User: The target is a thioesterase domain-containing protein from Alphaproteobacteria, possibly just one domain of it. Where does this antibody Fv sit on it?

Target: MDNKKTNTDFLDNGYSIPYPEDPFEMNSGPFYVGEGNNGETIVSLEVTRTQCNSGLVAHGGLLMTLADLAVCHEAIKNLENVRALTVSLTANFLKPADEGTLLKAFPKINHRTKRTAFMEAYILADEEKVFTCTSVIRLISSA

Starting Fv: VH: QVQLVQSGAEVKKPGASVKVSCKAFGYTFTNSAIHWVRQAPGQGLEWVGWIVPSFGATNYAQKFQGRVTMTRDTSISTAYMELSRLRSDDTAVYYCARPYDKGTLRFIWGQGTMVTVSS VL: DIQMTQSPSSVSASVGDRVTIACRASESVQKLLNWYQQRPGKAPQLLIYAANRLESGVPSRFSGSGSGTDFTLTINSLQPEDFATYYCQQLVRMPLTFGGGTKLEIK

Backbone model:
């Protein structure tokens, strides 16, 4: 059991920074992508003070960014020369997440066409669900 | 093996422009950002900016905004940095660098290109 | 911008000495911090990444520690090839900023 984890423990455990060239994701994160025990995509971070609102809980914008990254990454991770453009993201904020908690986003493809991915995701804060969303992602070839 | 090879030294007068090239070997050029870093003689390292070759997106340090242009030619796996309206304090070695693997912080560096600006 | 402050700016030491170099960030960079060694006339070479992980081929006499804002590079039992300039670099926010460097000179 690991009761305490730093952001750099992610790198030691096989996680990586998926889009270090994305200035918004780096400035609002960093966010770490890895895999669970069954190979499912997980996008994670530990909530820092600068990611919180004035009540010292994770900002709703942080959760939206984490979810957007998760669904976009999942939509394109196995495609070459394709970028994701978020068309819509509809979220429900279920419970607050405190500073210092470990956030994990779990994206899922509900349906994919050549140009569109229909996605969902949920976020756990230390094993408790705090956020759910659905999203529509446009797939754009850059060849 | 992954390697970055830069163009040769340049001597320029104030007010001119310089364009430094950085040719990539041993990896898929479009998969990784190319960073540019400079070092004035006897001074430390200063990040100039980067380009993402697959989409051509750029990000420049505020100090260089308006004077630097980063481009690439994916057909020859080459990134370029052009600095305009040169001043004597732009005299520096200019390095290109890239992450070794996507999602890691490990960088490899080109050999550097000395740019001398003198009147 | 995140300011990176290195201390000392220079150190004189003898072969076999233990040297410690400090790097301080103006705000947390977590463990997204690299250390570079630069010999005169050469490009910087990665020494340590993610605060404490040695790059392939780097001798075990080098070690890094710290997280957040305070970081340390330690060199045990200095060798002649270790006389160089050392830089830290944060990789959490653009612009990617470097410390001012620490020049390690032979006494």
């Amino acid at each position: 059991m690991d009761n305490k984890k730093t952001n750099t423990d992610f790198l030691d455990n096989g996680y990586s920074i998926p889009y270090p060239e994305d200035p918004f994701e780096m400035n609002s994160g960093p966010f770490y992508v890895g895999e669970g025990n069954n190979g499912e995509t997980i996008v994670s971070l530990e909530v820092t003070r600068t990611q919180c609102n004035s009540g010292l809980v994770a900002h709703g914008g942080l959760l939206m960014t984490l979810a957007d990254l998760a669904v976009c990454h999942e939509a394109i991770k196995n495609l070459e020369n394709v970028r994701a453009l978020t068309v819509s993201l509809t979220a429900n904020f279920l419970k607050p997440a405190d500073e210092g908690t470990l956030l994990k986003a779990f994206p899922k493809i509900n349906h994919r066409t050549k140009r569109t991915a229909f996605m969902e995701a949920y976020i756990l804060a230390d094993e408790e669900k705090v956020f759910t969303c659905t999203s529509v992602i446009r797939l754009i070839s850059s060849a | 093996q992954v390697q970055l090879v830069q163009s040769g030294a340049e001597v320029k007068k104030p007010g001119a422009s310089v364009k430094v090239s950085c040719k990539a070997f041993g990896y898929t050029f479009t998969n990784s950002a190319i960073h540019w870093v400079r070092q004035a003689p006897g001074q430390g390292l200063e990040w100039v900016g980067w380009i993402v070759p697959s989409f051509g997106a750029t990000n420049y340090a505020q100090k260089f905004q308006g004077r630097v242009t980063m481009t690439r030619d994916t057909s020859i796996s080459t990134a370029y940095m052009e600095l305009s309206r040169l001043r004597s304090d732009d005299t520096a070695v200019y390095y290109c660098a890239r992450p070794y693997d996507k999602g890691t912080l490990r960088f490899i560096w080109g050999q550097g290109t000395m740019v001398t600006v003198s009147s | 911008d995140i300011q990176m402050t290195q201390s000392p700016s220079s150190v004189s030491a003898s072969v076999g000495d233990r040297v410690t170099i400090a790097c301080r960030a103006s705000e947390s960079v977590q463990k997204l911090l690299n250390w570079y060694q630069q010999r005169p006339g050469k490009a910087p070479q990665l020494l340590i990444y993610a605060a404490n992980r040695l790059e392939s081929g780097v001798p075990s006499r080098f070690s890094g520690s710290g997280s957040g804002t305070d970081f340390t590079l330690t060199i045990n039992s200095l060798q002649p090839e270790d006389f160089a300039t050392y830089y830290c670099q944060q990789l959490v926010r653009m612009p990617l900023t470097f410390g001012g460097g620490t020049k390690l000179e032979i006494k």

Reply: Mostly on the loops and helices between target Asn7 and Pro30, with VH also reaching Arg83. All structures and binding changes here are computed, not measured in the lab. Numbering is sequential along each chain; binder residues are marked VH or VL, and the rest are the target's. The parent is the best design so far.

User: VL Leu32 rests against Ile17 and Pro30. How does L32D affect the bound state?

Reply: It is predicted to be destabilised, with no reliable pose. Burying a charge against these nonpolar residues is probably costly.

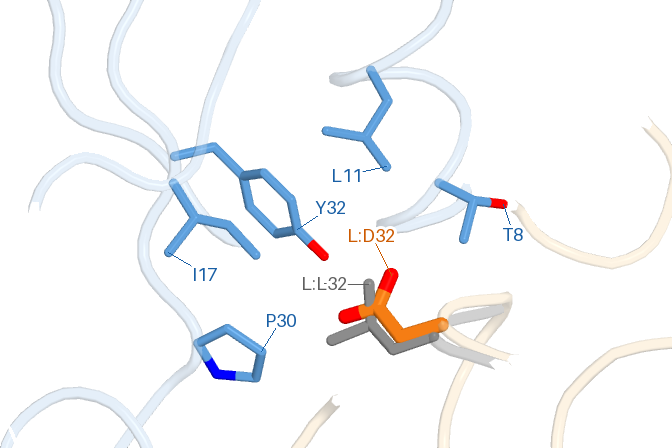
VL L32D overlaid on the parent's pose near Ile17 and Pro30, with the old side chain gray, the new one orange and target residues blue. The close-ups each come from a single predicted structure, whose polar contacts are dashed; some don't hold up in repeat predictions, and the text doesn't count them.

User: How does VL L32M, at the same spot, stack up against the parent?

Reply: Behind it in predicted binding, again without a dependable pose. Methionine is also nonpolar, so leucine's branched shape may matter.

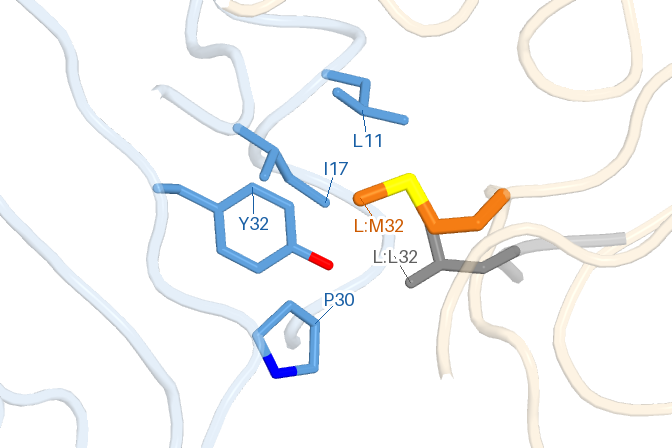
VL L32M beside Leu11, Ile17 and Pro30.

User: VL Val92 contacts Pro30. Suppose V92E is introduced: what happens to binding?

Reply: It is expected to weaken. The mutant cannot be placed confidently, but a carboxylate seems a poor partner for proline's ring.

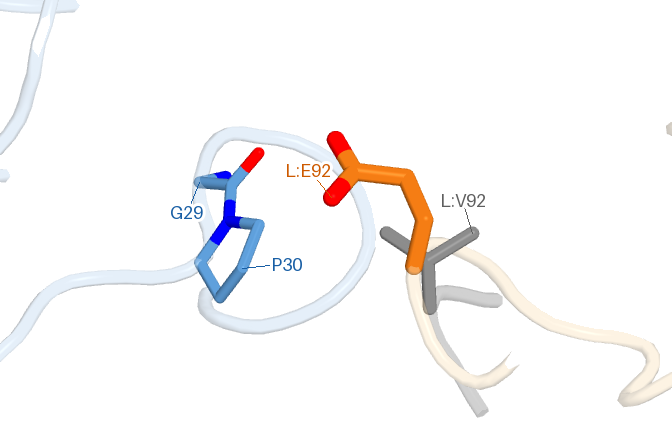
VL V92E beside Gly29 and Pro30.

User: Compare VL V92I, at that same Pro30 contact, with the parent. Which binds more tightly?

Reply: The mutant, by prediction, so it becomes the parent. Isoleucine keeps the contact, and VL Arg93 gains a hydrogen bond to the Met26 backbone. The extra carbon may improve the fit.

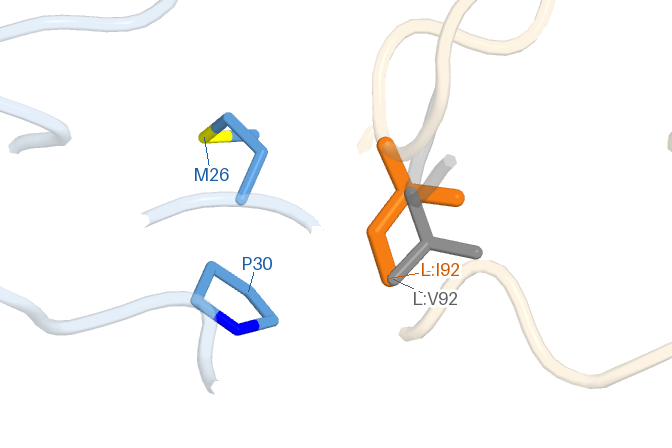
VL V92I beside Met26 and Pro30.

User: VH Asn59 only grazes Pro23. Is N59D a poorer binder?

Reply: No, it is predicted to be equivalent, and the parent stays. The pose shifts, leaving the aspartate just brushing Asn27. New contacts with Pro20 and Pro23 may offset those lost with Ser142 and Met26.

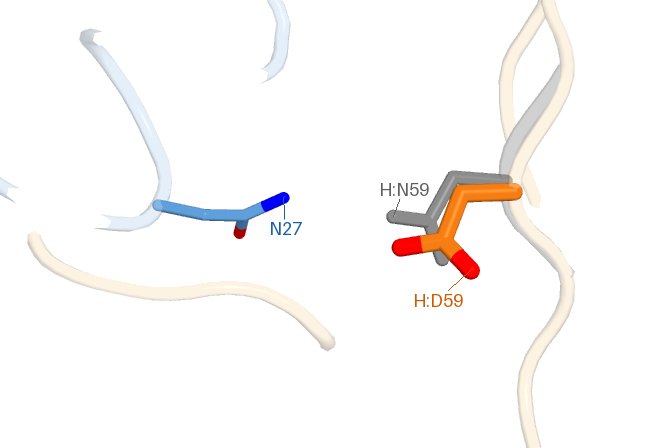
VH N59D near Asn27, with the parent overlaid on the new pose.

User: VH Lys102 lightly touches Tyr19. What does K102E do to the bound state?

Reply: It is modelled as destabilised, and no clear pose emerges. So faint a contact hardly explains this, though the reversed charge may be unwelcome near Glu21.

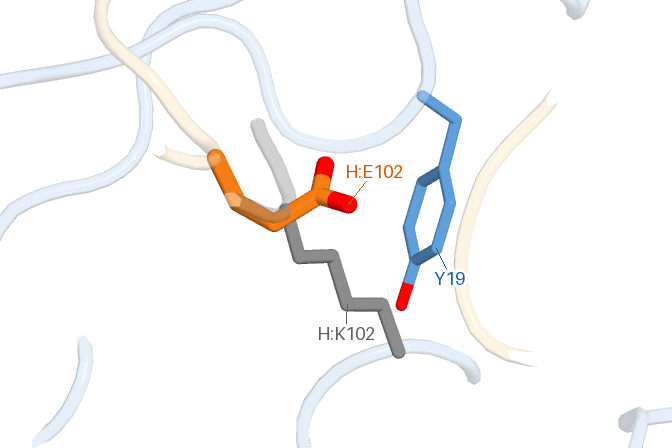
VH K102E overlaid on the parent's pose beside Tyr19.

User: VL Ala50 sits against Leu11. Where does A50L rank against the parent?

Reply: Ahead in predicted binding, and it is carried forward. The leucine only skims Leu11. VH Leu105 gains contact with Pro20, while VH Phe55 loses Ser142 and VL Leu32 loses Ile17. These exchanges do not clearly explain the gain.

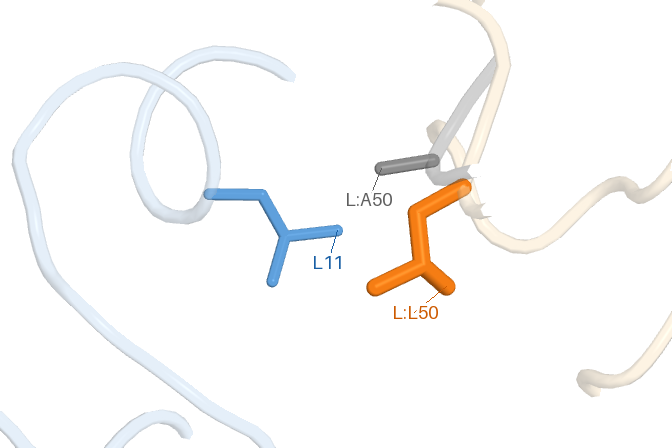
VL A50L beside Leu11.

User: VH Leu105 now leans on Pro20. What happens with L105Q?

Reply: Predicted binding weakens. Glutamine hardly reaches Pro20, although the Ser142 and Ile17 contacts return and VL Arg93 hydrogen-bonds to the Asn27 backbone. Nonpolar contact with Pro20 may matter more in this parent.

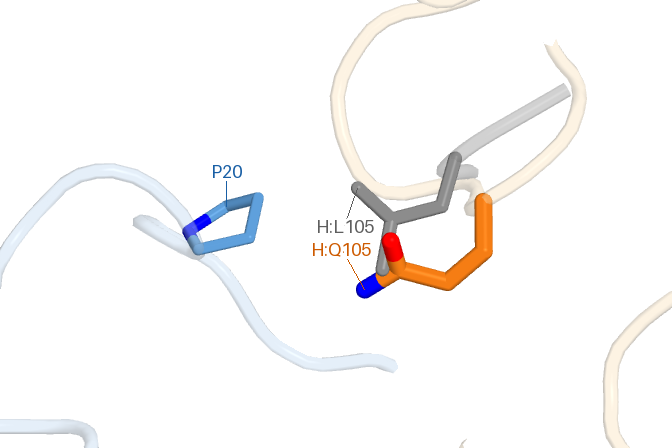
VH L105Q beside Pro20.

User: VL Lys31 forms a salt bridge with Asp12. Which binds more tightly, K31W or the parent?

Reply: The parent, by a wide predicted margin. The mutant has no trustworthy pose; losing the charge and adding a bulky ring may both hurt.

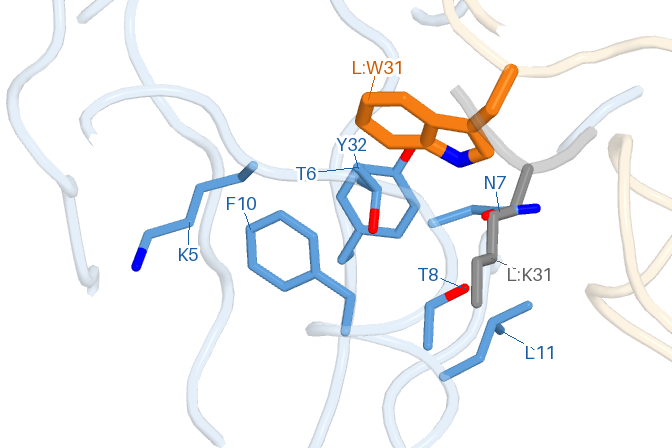
VL K31W near Asn7, Thr8 and Leu11.

User: VH Val52 contacts Glu21, VL Leu50 skims Leu11, and VL Arg53 hydrogen-bonds to the Leu11 backbone. Does VH V52L with VL L50A and R53K make a poorer binder?

Reply: No, a better one by prediction, and it becomes the parent. VH Leu52 only brushes Glu21, the restored VL Ala50 nestles against Leu11, and VL Lys53 keeps the backbone bond. VH Phe55 regains Ser142, while contacts with Pro20 and Pro23 are lost. No single swap can take the credit.

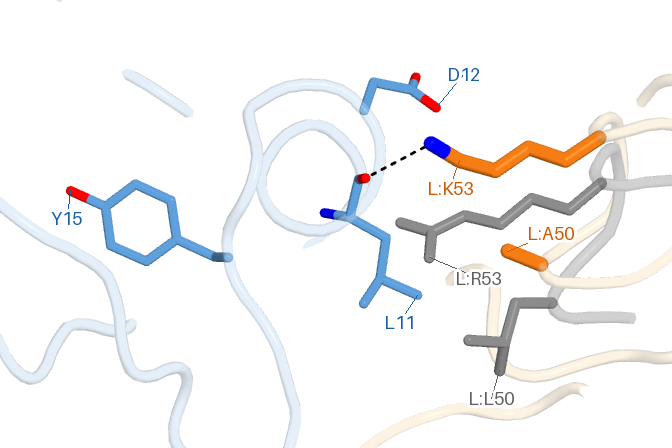
VL R53K and L50A near Leu11, Asp12 and Tyr15.

User: VL Gln30 contacts Asn7 and Pro30 and hydrogen-bonds to target Tyr32. How would you characterise the impact of Q30E?

Reply: The modelled bound state is greatly destabilised. Glutamate keeps Pro30 and the hydrogen bond but loses Asn7. With shape nearly unchanged, the negative charge is the likely cause.

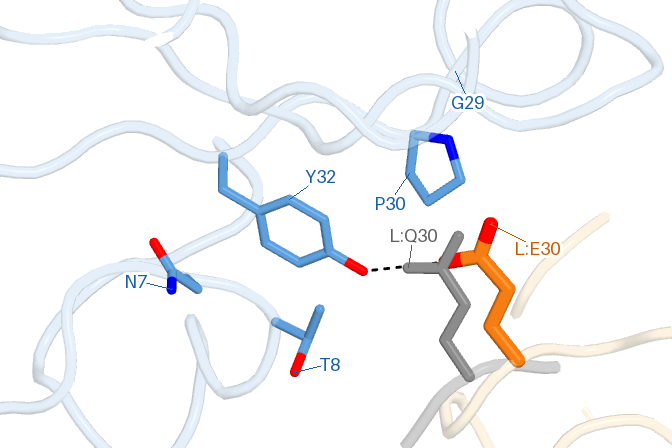
VL Q30E among target Asn7, Pro30 and Tyr32.

User: VL Leu32 now lies against Leu11. How does L32W stack up?

Reply: Far behind the parent in predicted binding, with no settled pose. Tryptophan is probably too large for a space that suits leucine.

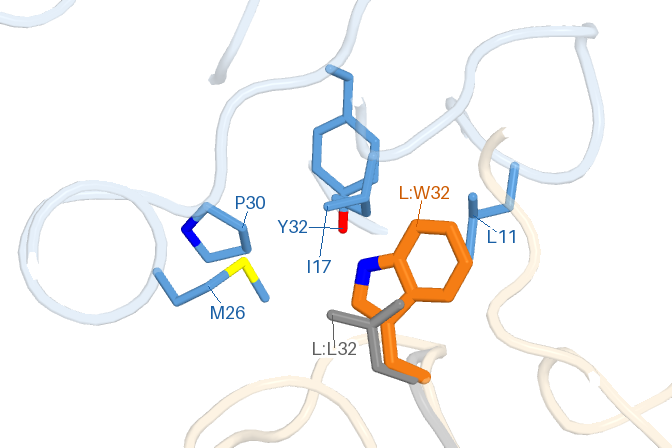
VL L32W overlaid on the parent's pose near Leu11, Ile17 and Pro30.

User: VH Ser32 grazes Glu21, VH Phe55 contacts Arg83 and Ser142, and VL Lys31 touches Thr8 while pairing with Asp12. Suppose VH S32D, VH F55G and VL K31H come together?

Reply: Binding is expected to weaken sharply. In a shifted pose, VH Asp32 still grazes Glu21, VH Gly55 merely brushes Ser142, and VL His31 keeps only Thr8. VL Gln30 loses Asn7 and target Tyr32, though VL Lys53 picks up Asp12 and VH Gly103 bonds to the Ile17 backbone. The missing ring and lysine may both contribute, but their effects cannot be separated.

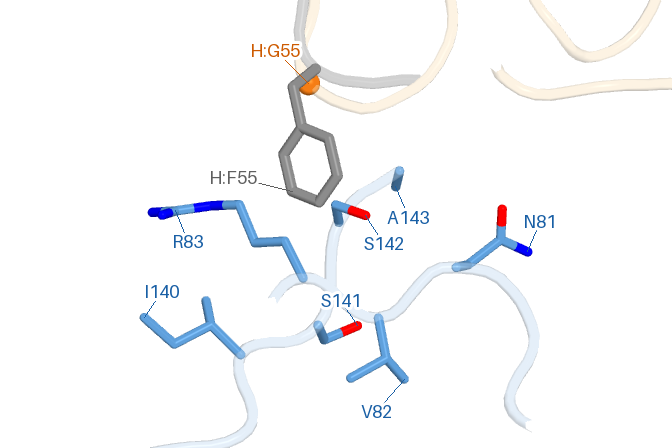
VH F55G near Arg83 and Ser142.

User: Compare VL K31Y, at that Thr8 and Asp12 contact, with the parent. Which holds more tightly?

Reply: The parent is predicted to. Tyrosine scarcely meets Thr8 and cannot form the salt bridge. VL Lys53 takes over Asp12 but loses its Leu11 bond, and other contacts with Asn7 and Leu11 go too. The charge seems best supplied from VL position 31.

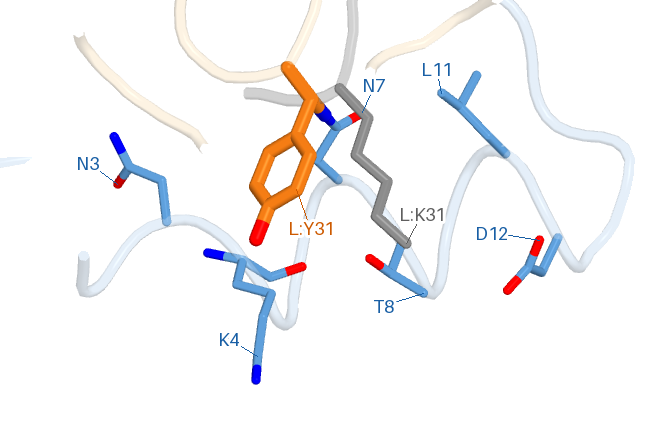
VL K31Y near Thr8, Leu11 and Asp12.

User: VH Lys102 rests on Tyr19, VL Leu32 on Leu11, and VL Arg93 on Asn27 while bonding to the Met26 backbone. Is VH K102L with VL L32Y and R93V a poorer binder?

Reply: Yes, far poorer by prediction, and its pose is uncertain. VL L32Y is suspect given the other swaps there, but any of the three could contribute.

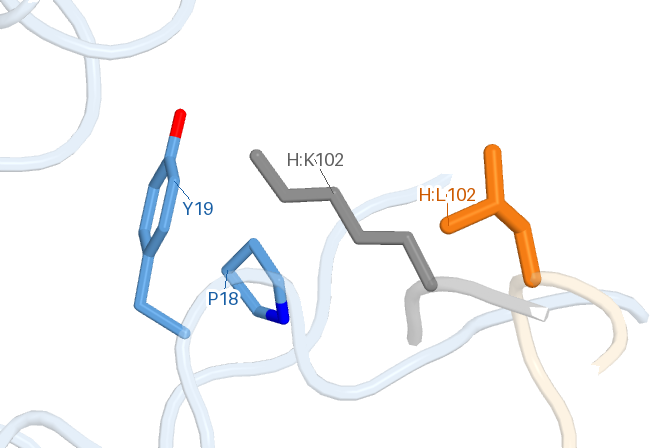
VH K102L overlaid on the parent's pose beside Pro18 and Tyr19.

User: VH Trp50 lies against Glu21. How does W50Y affect the bound state?

Reply: Its predicted stability is about the same, so the parent stays. Tyrosine keeps the contact and hydrogen-bonds to the Glu21 backbone. VH His35 gains a bond to Glu21 as VH Ala33 loses one, and contacts with Pro20 and Ser141 appear. Either aromatic ring seems to serve.

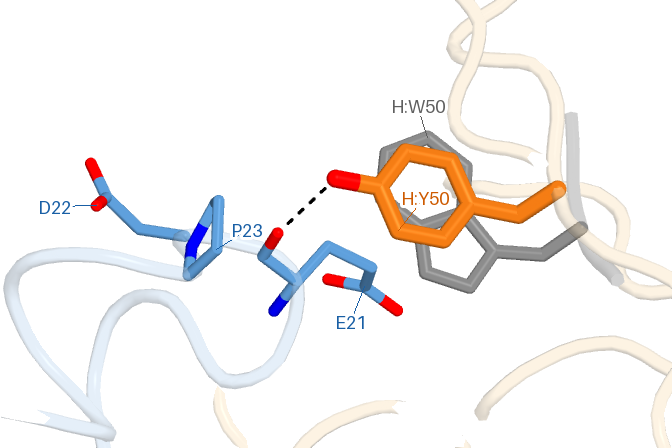
VH W50Y beside Glu21, Asp22 and Pro23.

User: Which design is best overall?

Reply: The one carrying VH V52L, VL R53K and VL V92I. Its predicted binding is far better than the start's, with moderate confidence in the modelled interface.

Final Fv: VH: QVQLVQSGAEVKKPGASVKVSCKAFGYTFTNSAIHWVRQAPGQGLEWVGWILPSFGATNYAQKFQGRVTMTRDTSISTAYMELSRLRSDDTAVYYCARPYDKGTLRFIWGQGTMVTVSS VL: DIQMTQSPSSVSASVGDRVTIACRASESVQKLLNWYQQRPGKAPQLLIYAANKLESGVPSRFSGSGSGTDFTLTINSLQPEDFATYYCQQLIRMPLTFGGGTKLEIK

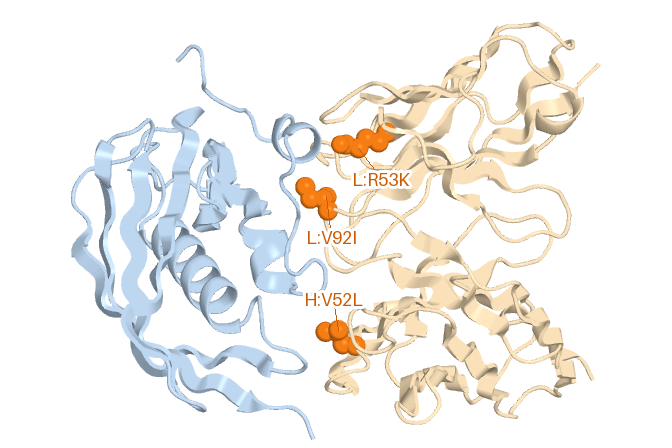
The final complex, with the target pale blue, the binder pale orange and side chains that differ from the start as orange spheres.

User: What does this target want from a binder?

Reply: The predictions favor closely fitting nonpolar side chains around Leu11 and Pro30: VL Leu32 and VL Ile92. Beside them they favor neutral VL Gln30 for target Tyr32 and positive VL Lys31 for Asp12. VL Lys53 and VL Arg93 bond to the target's backbone, though neither is tested alone. VH contributes Lys102 against target Tyr19, tryptophan or tyrosine at position 50 against Glu21, and the ring of VH Phe55 against Arg83 and Ser142.

They disfavor acidic side chains at VL 30, 32 and 92 and at VH 102, large aromatics at VL 31 and 32, and even methionine in place of VL Leu32.